Shaping a nanobody against a DUF1840 protein from Roseateles

A tryptophan sits on a helix of our target, a DUF1840 domain-containing protein from Roseateles, and the starting nanobody gathers aromatic side chains around it. Nearby lie a hydrophobic strand surface and several charged residues. Every structure and outcome here is computed by a predictive model, so real binding may differ.

Here is the target sequence: MLYCFKSKAAADVIMMADSAEAVLRLMGRDPSPQGILVSAELAGYIQKLEAGVADDEAQFQRAVDEAVAAGQPAPRRQGVTLRQRAWPLRDLMQRSLKEGADVVWGV

And here is the starting nanobody: QVQLVESGGGSVQPGGSLRLSCVVSGYIYSIYFKGWFRQVPGKGLEWVSGIDPLDGKTYYADSVKGRFTISQDNAKNTVYLQMNSLKPEDTAMYYCAATGYDPDIGGFELYWGKGTQVTVSS

Here is the predicted structure of the unmutated complex.
């Protein structure tokens, strides 16, 4: 139901399971009730997360371009974007990387 | 300064009802979690209920499903917890919590209220 991501570098980040699992998948992790992102690997996880968000935004921009080319109204973003969903955990990971701290949950 | 202020606690008989309120004041640029936790003295914090303010989805611990309802009124910056069919094991200090971006720190913070006591006694 709830993920609590912890690091010595920053305040805990609480995310509901749907959001947390979506973001974990972006960084190439299968969701799990407990886990660790070791500090040495954080840069790679952040890069994967950012690439996933960029791909989502590029797919949306292609949909906009196709609608405009077809002479139709451009689609609009509705609801919460993947970038917004990912921001709290991305922030925690960036701060943890800077301080050499691991990110853990479920422990 | 961000402040979370709970109210609505008190004493009730088993089977009774209470409604907790949590008023959020101060600057929270984005709120990514609002919810309720509880603590019995000598035990750890237990998550009770949460709401994702981004899409409005609500979540409950198994021990309170069907009895408790979380809701929010964004115009009043208030989160509610309606507690029905209260049991003696619901006796605890109830804390409101929120996670949001704090531009003064340049990062996300976890904010806590001071708590409100709920006592269910026969």
């Amino acid at each position: 139901m709830l993920y609590c991501f912890k690091s010595k570098a920053a305040a805990d980040v609480i995310m509901m399971a749907d959001s947390a699992e979506a973001v974990l998948r972006l960084m190439g992790r299968d969701p799990s009730p407990q886990g660790i992102l070791v500090s040495a690997e954080l840069a790679g996880y952040i890069q994967k997360l950012e690439a996933g968000v960029a791909d989502d935004e590029a797919q949306f921009q292609r949909a906009v371009d196709e609608a405009v080319a077809a002479g139709q109204p451009a689609p609009r973003r509705q609801g919460v974007t993947l970038r917004q969903r990912a921001w709290p955990l991305r922030d925690l990971m960036q701060r943890s990387l800077k301080e050499g701290a691991d990110v853990v949950w479920g422990v | 300064q961000v402040q979370l202020v709970e109210s609505g606690g008190g004493s009730v008989q088993p089977g009774g009802s209470l409604r907790l309120s949590c008023v959020v004041s101060g600057y929270i640029y984005s709120i990514y979690f609002k919810g309720w936790f509880r603590q019995v003295p000598g035990k750890g914090l237990e998550w009770v209920s949460g709401i994702d303010p981004l899409d409005g989805k609500t979540y409950y611990a198994d021990s309170v499903k069907g009895r408790f309802t979380i809701s929010q009124d964004n115009a009043k910056n208030t989160v509610y917890l309606q507690m029905n069919s209260l049991k003696p094991e619901d006796t605890a200090m109830y804390y409101c919590a929120a996670t949001g971006y704090d531009p003064d720190i340049g990062g996300f913070e976890l904010y806590w209220g001071k708590g409100t006591q709920v006592t269910v006694s026969s």

We number each chain sequentially, without an antibody numbering scheme. The target's tryptophan is Trp87, and its neighbours include Arg85, Pro88, Asp91 and Arg95. Leu2, Val13, Ile14 and Met16 form the strand surface, with Asp18 and Ser19 just beyond. Mutations are always in the nanobody, and each design is built on and compared with the best so far, which we call the reference.

1. We begin with Y32F+G107Q. In CDR1, Tyr32 rests against the target's Gln84, Trp87 and Pro88 and hydrogen bonds to the Gln84 backbone, while Gly107 in CDR3 only grazes Asp91 and Arg95. The predicted effect is positive, and this becomes the reference. Phe32 keeps Trp87 and Pro88 but leaves Gln84, and Gln107 lies against Arg95. The nanobody's Gly106 gains a backbone hydrogen bond to Arg95, as its Phe108 loses one to Asp91. Either mutation could be responsible.

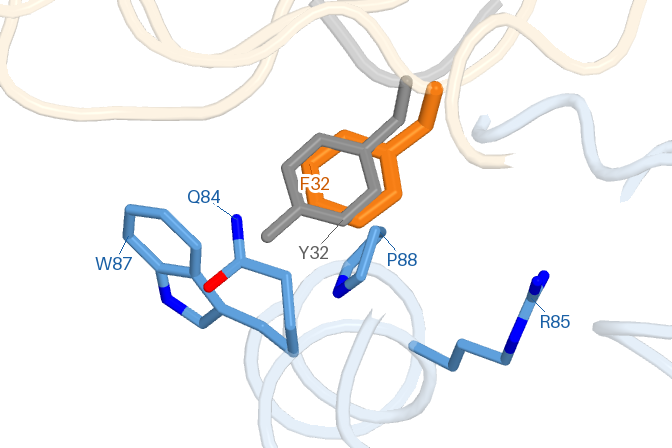
Y32F beside the target's Gln84, Arg85, Trp87 and Pro88, with the old side chain gray, the new one orange and target residues blue. Throughout, dashed lines are the polar contacts of just the one model drawn; a bond that most other predictions lack is treated as absent in the text.

2. Next comes L110K, at a CDR3 leucine that touches the target's Ile14. This design is predicted to bind far worse, and the model cannot place it with confidence. Lysine probably brings a charge to a spot suited to hydrocarbon, where shedding its water is costly.

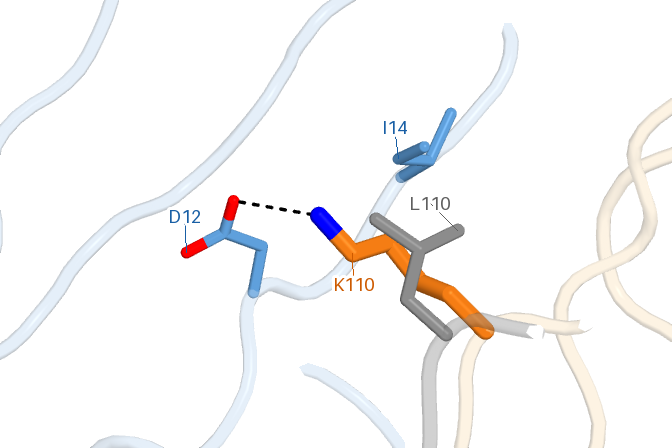
L110K with the target's Asp12 and Ile14.

3. Now take F33I+L54M. Phe33 in CDR1 spans the target's Leu2, Ile14 and Met16, and Leu54 in CDR2 meets Val80. The predicted effect is strongly negative, with no reliable arrangement of the complex. Both replacements are hydrophobic, so shape seems to matter. Isoleucine may cover less of the strands than a ring does, though the methionine could also be at fault.

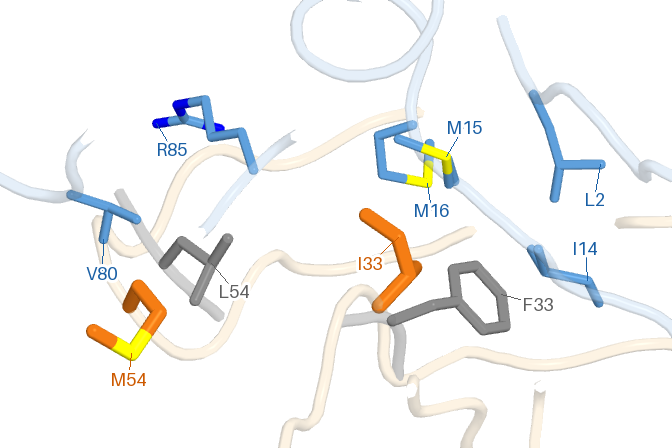
F33I+L54M laid onto the reference's pose, near the target's Leu2, Ile14, Met15, Met16, Val80 and Arg85.

4. P53A+T58P changes two CDR2 residues, neither in steady contact with the target. The pair is predicted to bind better, and we carry both forward. The new residues make no lasting contact either, so contacts do not explain the gain. Proline restricts the backbone, and removing one while adding another might alter how the loop presents its other side chains.

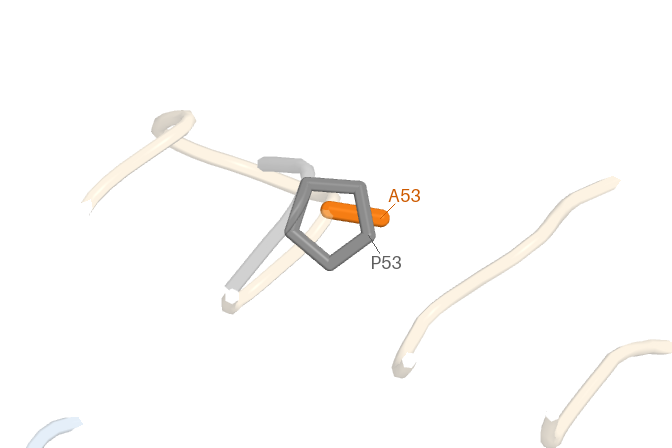
P53A, with no target residue close enough to be drawn.

5. With Y59R we change a CDR2 tyrosine that lies on the target's Met16 and hydrogen bonds to Asp18. Here the predicted effect is negative, so the reference stands. Arg59 still touches Met16 and forms a salt bridge with Asp18. However, the nanobody's Lys57 loses its own bridge to Asp18, and its Asp52 ends up near that like charge. The arginine appears to displace an existing partner and unsettle the surrounding charges.

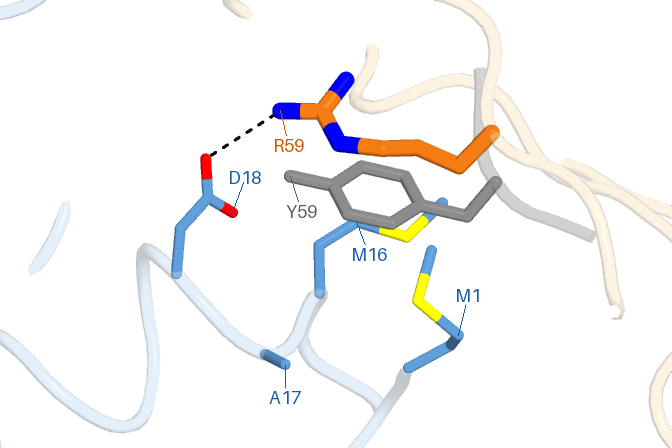
Y59R among the target's Met1, Met16, Ala17 and Asp18.

6. Staying in CDR2, consider G50M+D52I. Gly50 just brushes the target's Met16, while Asp52 touches Met16, hydrogen bonds to Ser19 and forms a salt bridge with Arg85. Predicted binding is much worse, and the nanobody's position becomes uncertain. Isoleucine can make neither polar interaction, and methionine may crowd the space glycine leaves open. We cannot separate the two effects.

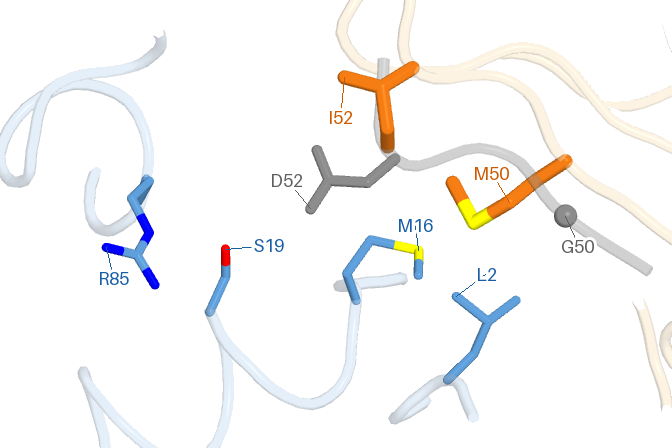
G50M+D52I with the target's Leu2, Met16, Ser19 and Arg85.

7. Y29S+I105V shrinks two side chains. Tyr29 in CDR1 leans on the target's Trp87, and Ile105 in CDR3 has no regular partner. The predicted effect is neutral, and we keep the reference. Neither Ser29 nor Val105 holds a contact, which suggests that this particular ring against Trp87 is dispensable.

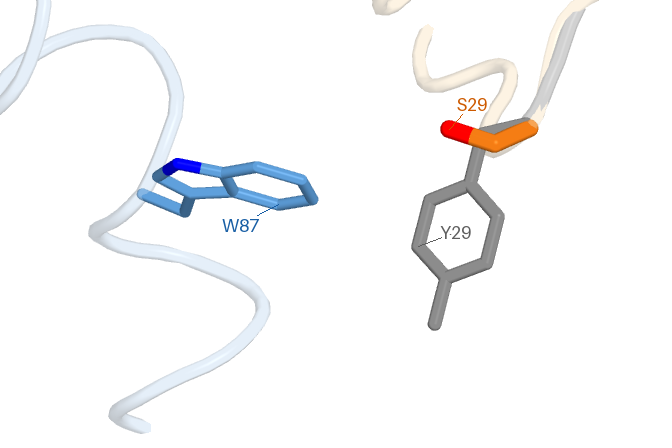
Y29S beside the target's Trp87.

8. In F33P+I51Y, we replace the ring covering the target's Leu2, Ile14 and Met16, along with a CDR2 isoleucine that hardly reaches Met16. The design is predicted to bind far worse and has no dependable docking position. As in design 3, losing Phe33 plausibly uncovers the hydrophobic strands. But proline also constrains the backbone, and the bulky Tyr51 may cause trouble of its own.

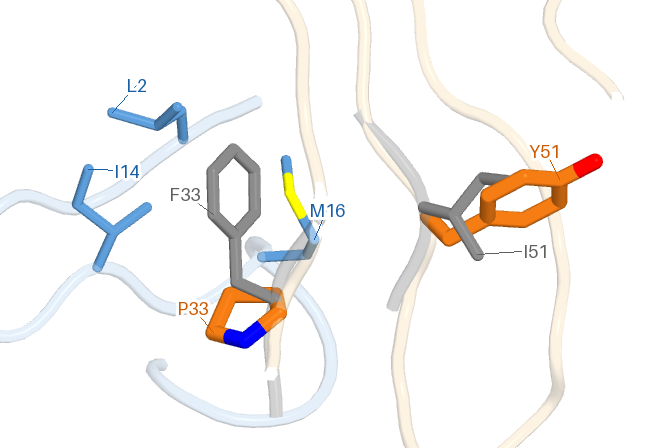
F33P+I51Y laid onto the reference's pose, by the target's Leu2, Ile14 and Met16.

9. L54I+L110E alters two leucines, Leu54 against the target's Val80 and Arg85, and Leu110 against Ile14. We get a large negative predicted effect and no trustworthy complex. Both charges have now fared badly at position 110, consistent with a need for a nonpolar side chain, although the different branching of Ile54 may contribute here.

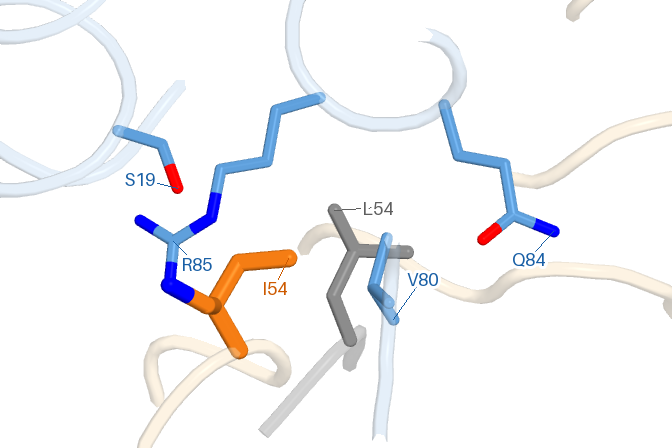
L54I near the target's Ser19, Val80, Gln84 and Arg85.

10. We turn to D52N+L54Y. Asp52 engages the target's Met16, Ser19 and Arg85, and Leu54 sits against Val80 and that same arginine. The model predicts much worse binding and leaves the docking unresolved. Asparagine keeps roughly the shape of aspartate but, like isoleucine earlier, cannot form the salt bridge. The charge may therefore matter, or tyrosine may fit poorly in the leucine's place.

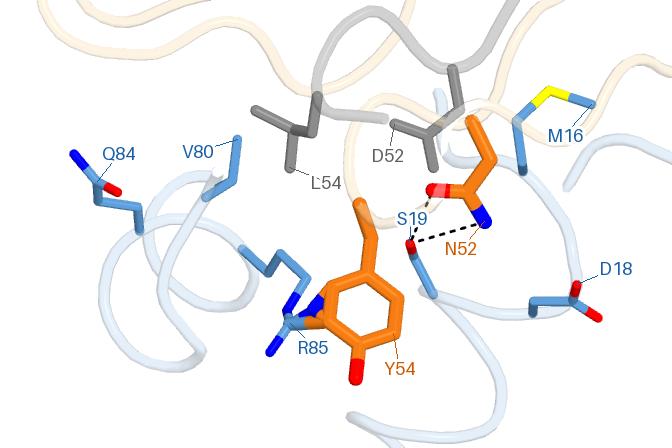
D52N+L54Y with the target's Met16, Asp18, Ser19, Val80, Gln84 and Arg85.

11. T99L+F108I takes us into CDR3. Thr99 hydrogen bonds to the backbone of the target's Ile14, and Phe108 lies across Trp87, Pro88 and Asp91. The predicted effect is strongly negative, and no convincing placement emerges. Leucine's side chain cannot hydrogen bond, and isoleucine lacks a flat face to lay against the helix. Either loss might be enough.

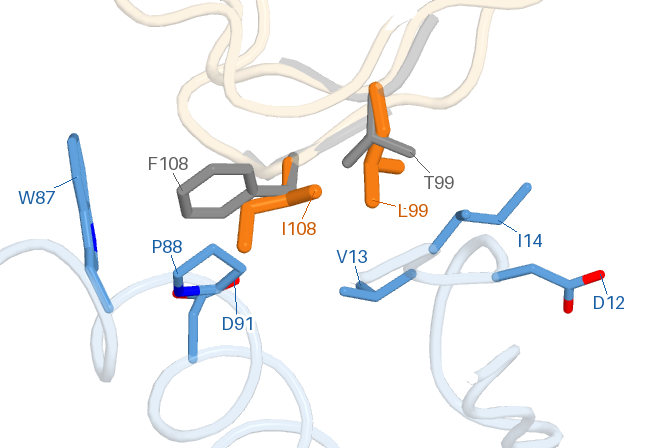
T99L+F108I laid onto the reference's pose, with the target's Asp12, Val13, Ile14, Trp87, Pro88 and Asp91.

12. Y59F+F108R removes the hydroxyl from the tyrosine that meets the target's Met16 and Asp18, and replaces the ring on Trp87, Pro88 and Asp91. This too is predicted to bind far worse, with the complex poorly defined. Arginine could in principle pair with Asp91, but that may not repay the lost aromatic packing. Phe59 also gives up the hydrogen bond to Asp18, so the cause remains open.

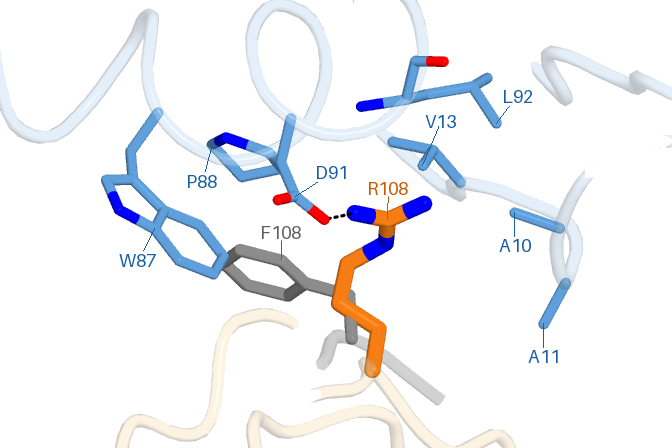
F108R among the target's Ala10, Ala11, Val13, Trp87, Pro88, Asp91 and Leu92.

13. T99N changes only the threonine that bonds to the target's Ile14 backbone. It is predicted to bind far better and becomes our reference. Asn99 hydrogen bonds to the backbone of both Asp12 and Ile14, and the nanobody's Phe32 trades its contact with Trp87 for one with Val13. An amide can both donate and accept hydrogen bonds, which probably lets it match the exposed strand edge in a way that threonine does less well and leucine cannot.

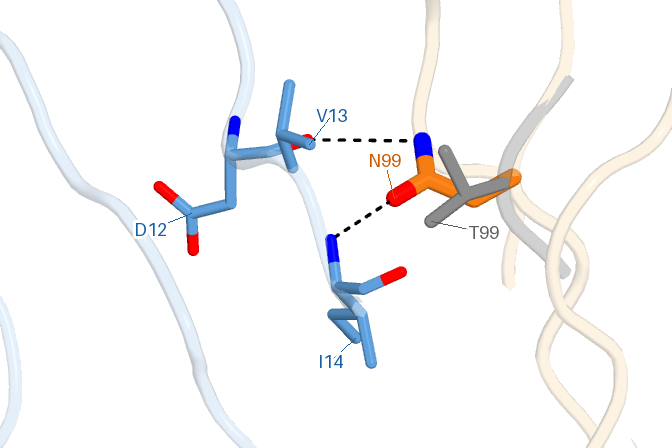
T99N alongside the target's Asp12, Val13 and Ile14.

14. S30N lengthens a CDR1 residue that only skims the target's Trp87. Predicted binding is essentially unchanged, so Ser30 stays. Asn30 does settle against the tryptophan, but a small polar group there seems to add little.

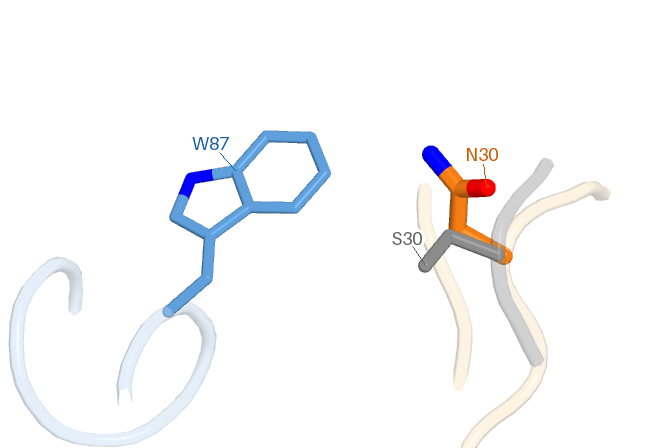
S30N next to the target's Trp87.

15. Y29F+Y101F removes two hydroxyls. Tyr29 by now has no steady contact, while Tyr101 in CDR3 rests on the target's Trp87. The predicted effect is negligible, and the reference is retained. Phe29 stays clear of the target and Phe101 keeps the tryptophan contact, so neither hydroxyl appears important.

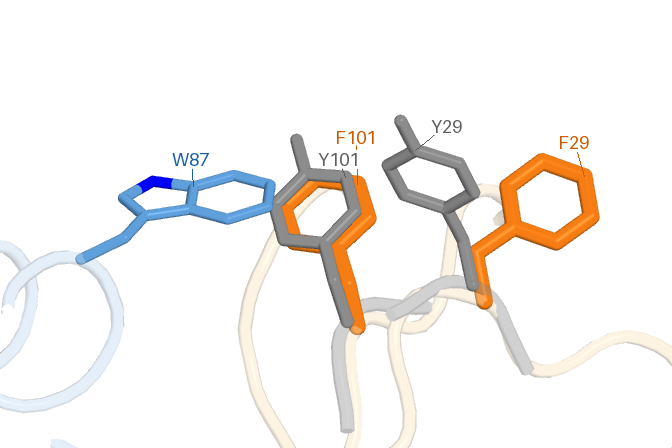
Y29F+Y101F with the target's Trp87.

16. F32Y restores the original tyrosine where Phe32 now touches the target's Val13 and Pro88. The design is predicted to bind worse, so we keep phenylalanine. Tyr32 has the same partners and does not recover its hydrogen bond to Gln84. The contacts alone do not explain the drop, but an unpaired hydroxyl between nonpolar residues may be costly. This isolates a preference for Phe32, at least in the present background.

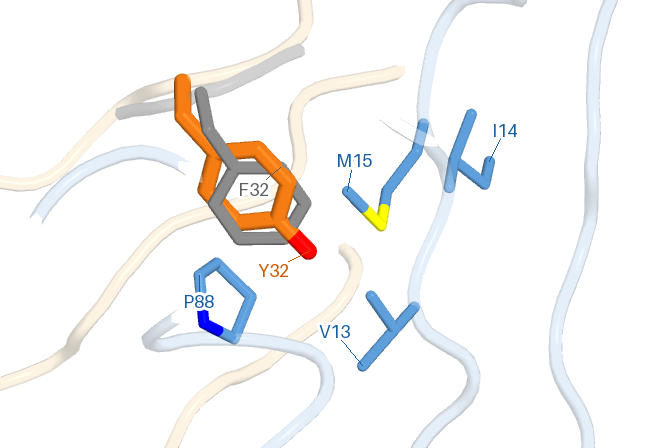
F32Y with the target's Val13, Ile14, Met15 and Pro88.

The best design overall is therefore design 13, carrying Y32F+P53A+T58P+T99N+G107Q. It is predicted to bind far better than the starting nanobody, with a confidently modelled interface.

Its sequence is: QVQLVESGGGSVQPGGSLRLSCVVSGYIYSIFFKGWFRQVPGKGLEWVSGIDALDGKPYYADSVKGRFTISQDNAKNTVYLQMNSLKPEDTAMYYCAANGYDPDIGQFELYWGKGTQVTVSS

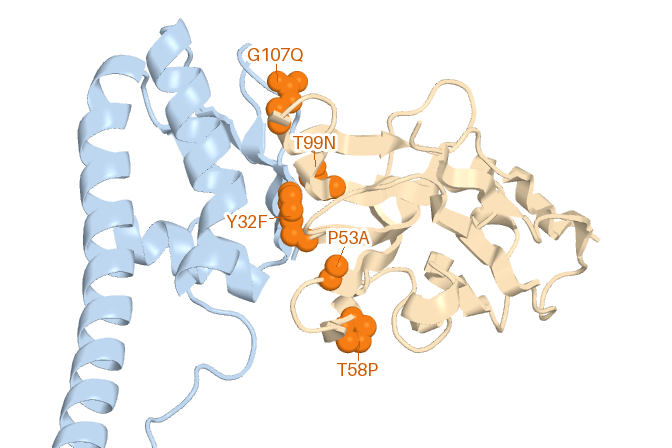
The final complex, with the target pale blue, the nanobody pale orange and the side chains that differ from the start as orange spheres.

So what does this target want? Along its strands, the predictions favor hydrophobic cover with a well-placed polar group. The nanobody's Phe33, Leu110 and framework residues Phe37 and Trp47 cover the target's Leu2, Ile14 and Met16, while Asn99 bonds to the backbone of Asp12 and Ile14. That asparagine gives the clearest predicted gain from a single mutation.

Toward the Trp87 helix, the predictions favor rings: Phe108 on the target's Trp87, Pro88 and Asp91, Phe32 between Val13 and Pro88, and tyrosine or phenylalanine at 101 against Trp87. Positions 29 and 30 seem forgiving. In CDR2, they favor keeping Asp52 and Asp55 paired with the target's Arg85, Leu54 against Val80, and Lys57 and Tyr59 with Asp18. Ala53 with Pro58 is favored as a pair, without direct contact.

The predictions argue against a charge at 110, a hydroxyl on the ring at 32 and an arginine at 59. They also discourage replacing Phe33, Asp52, Leu54 or Phe108, though those positions change only alongside other mutations, so their individual importance remains an inference.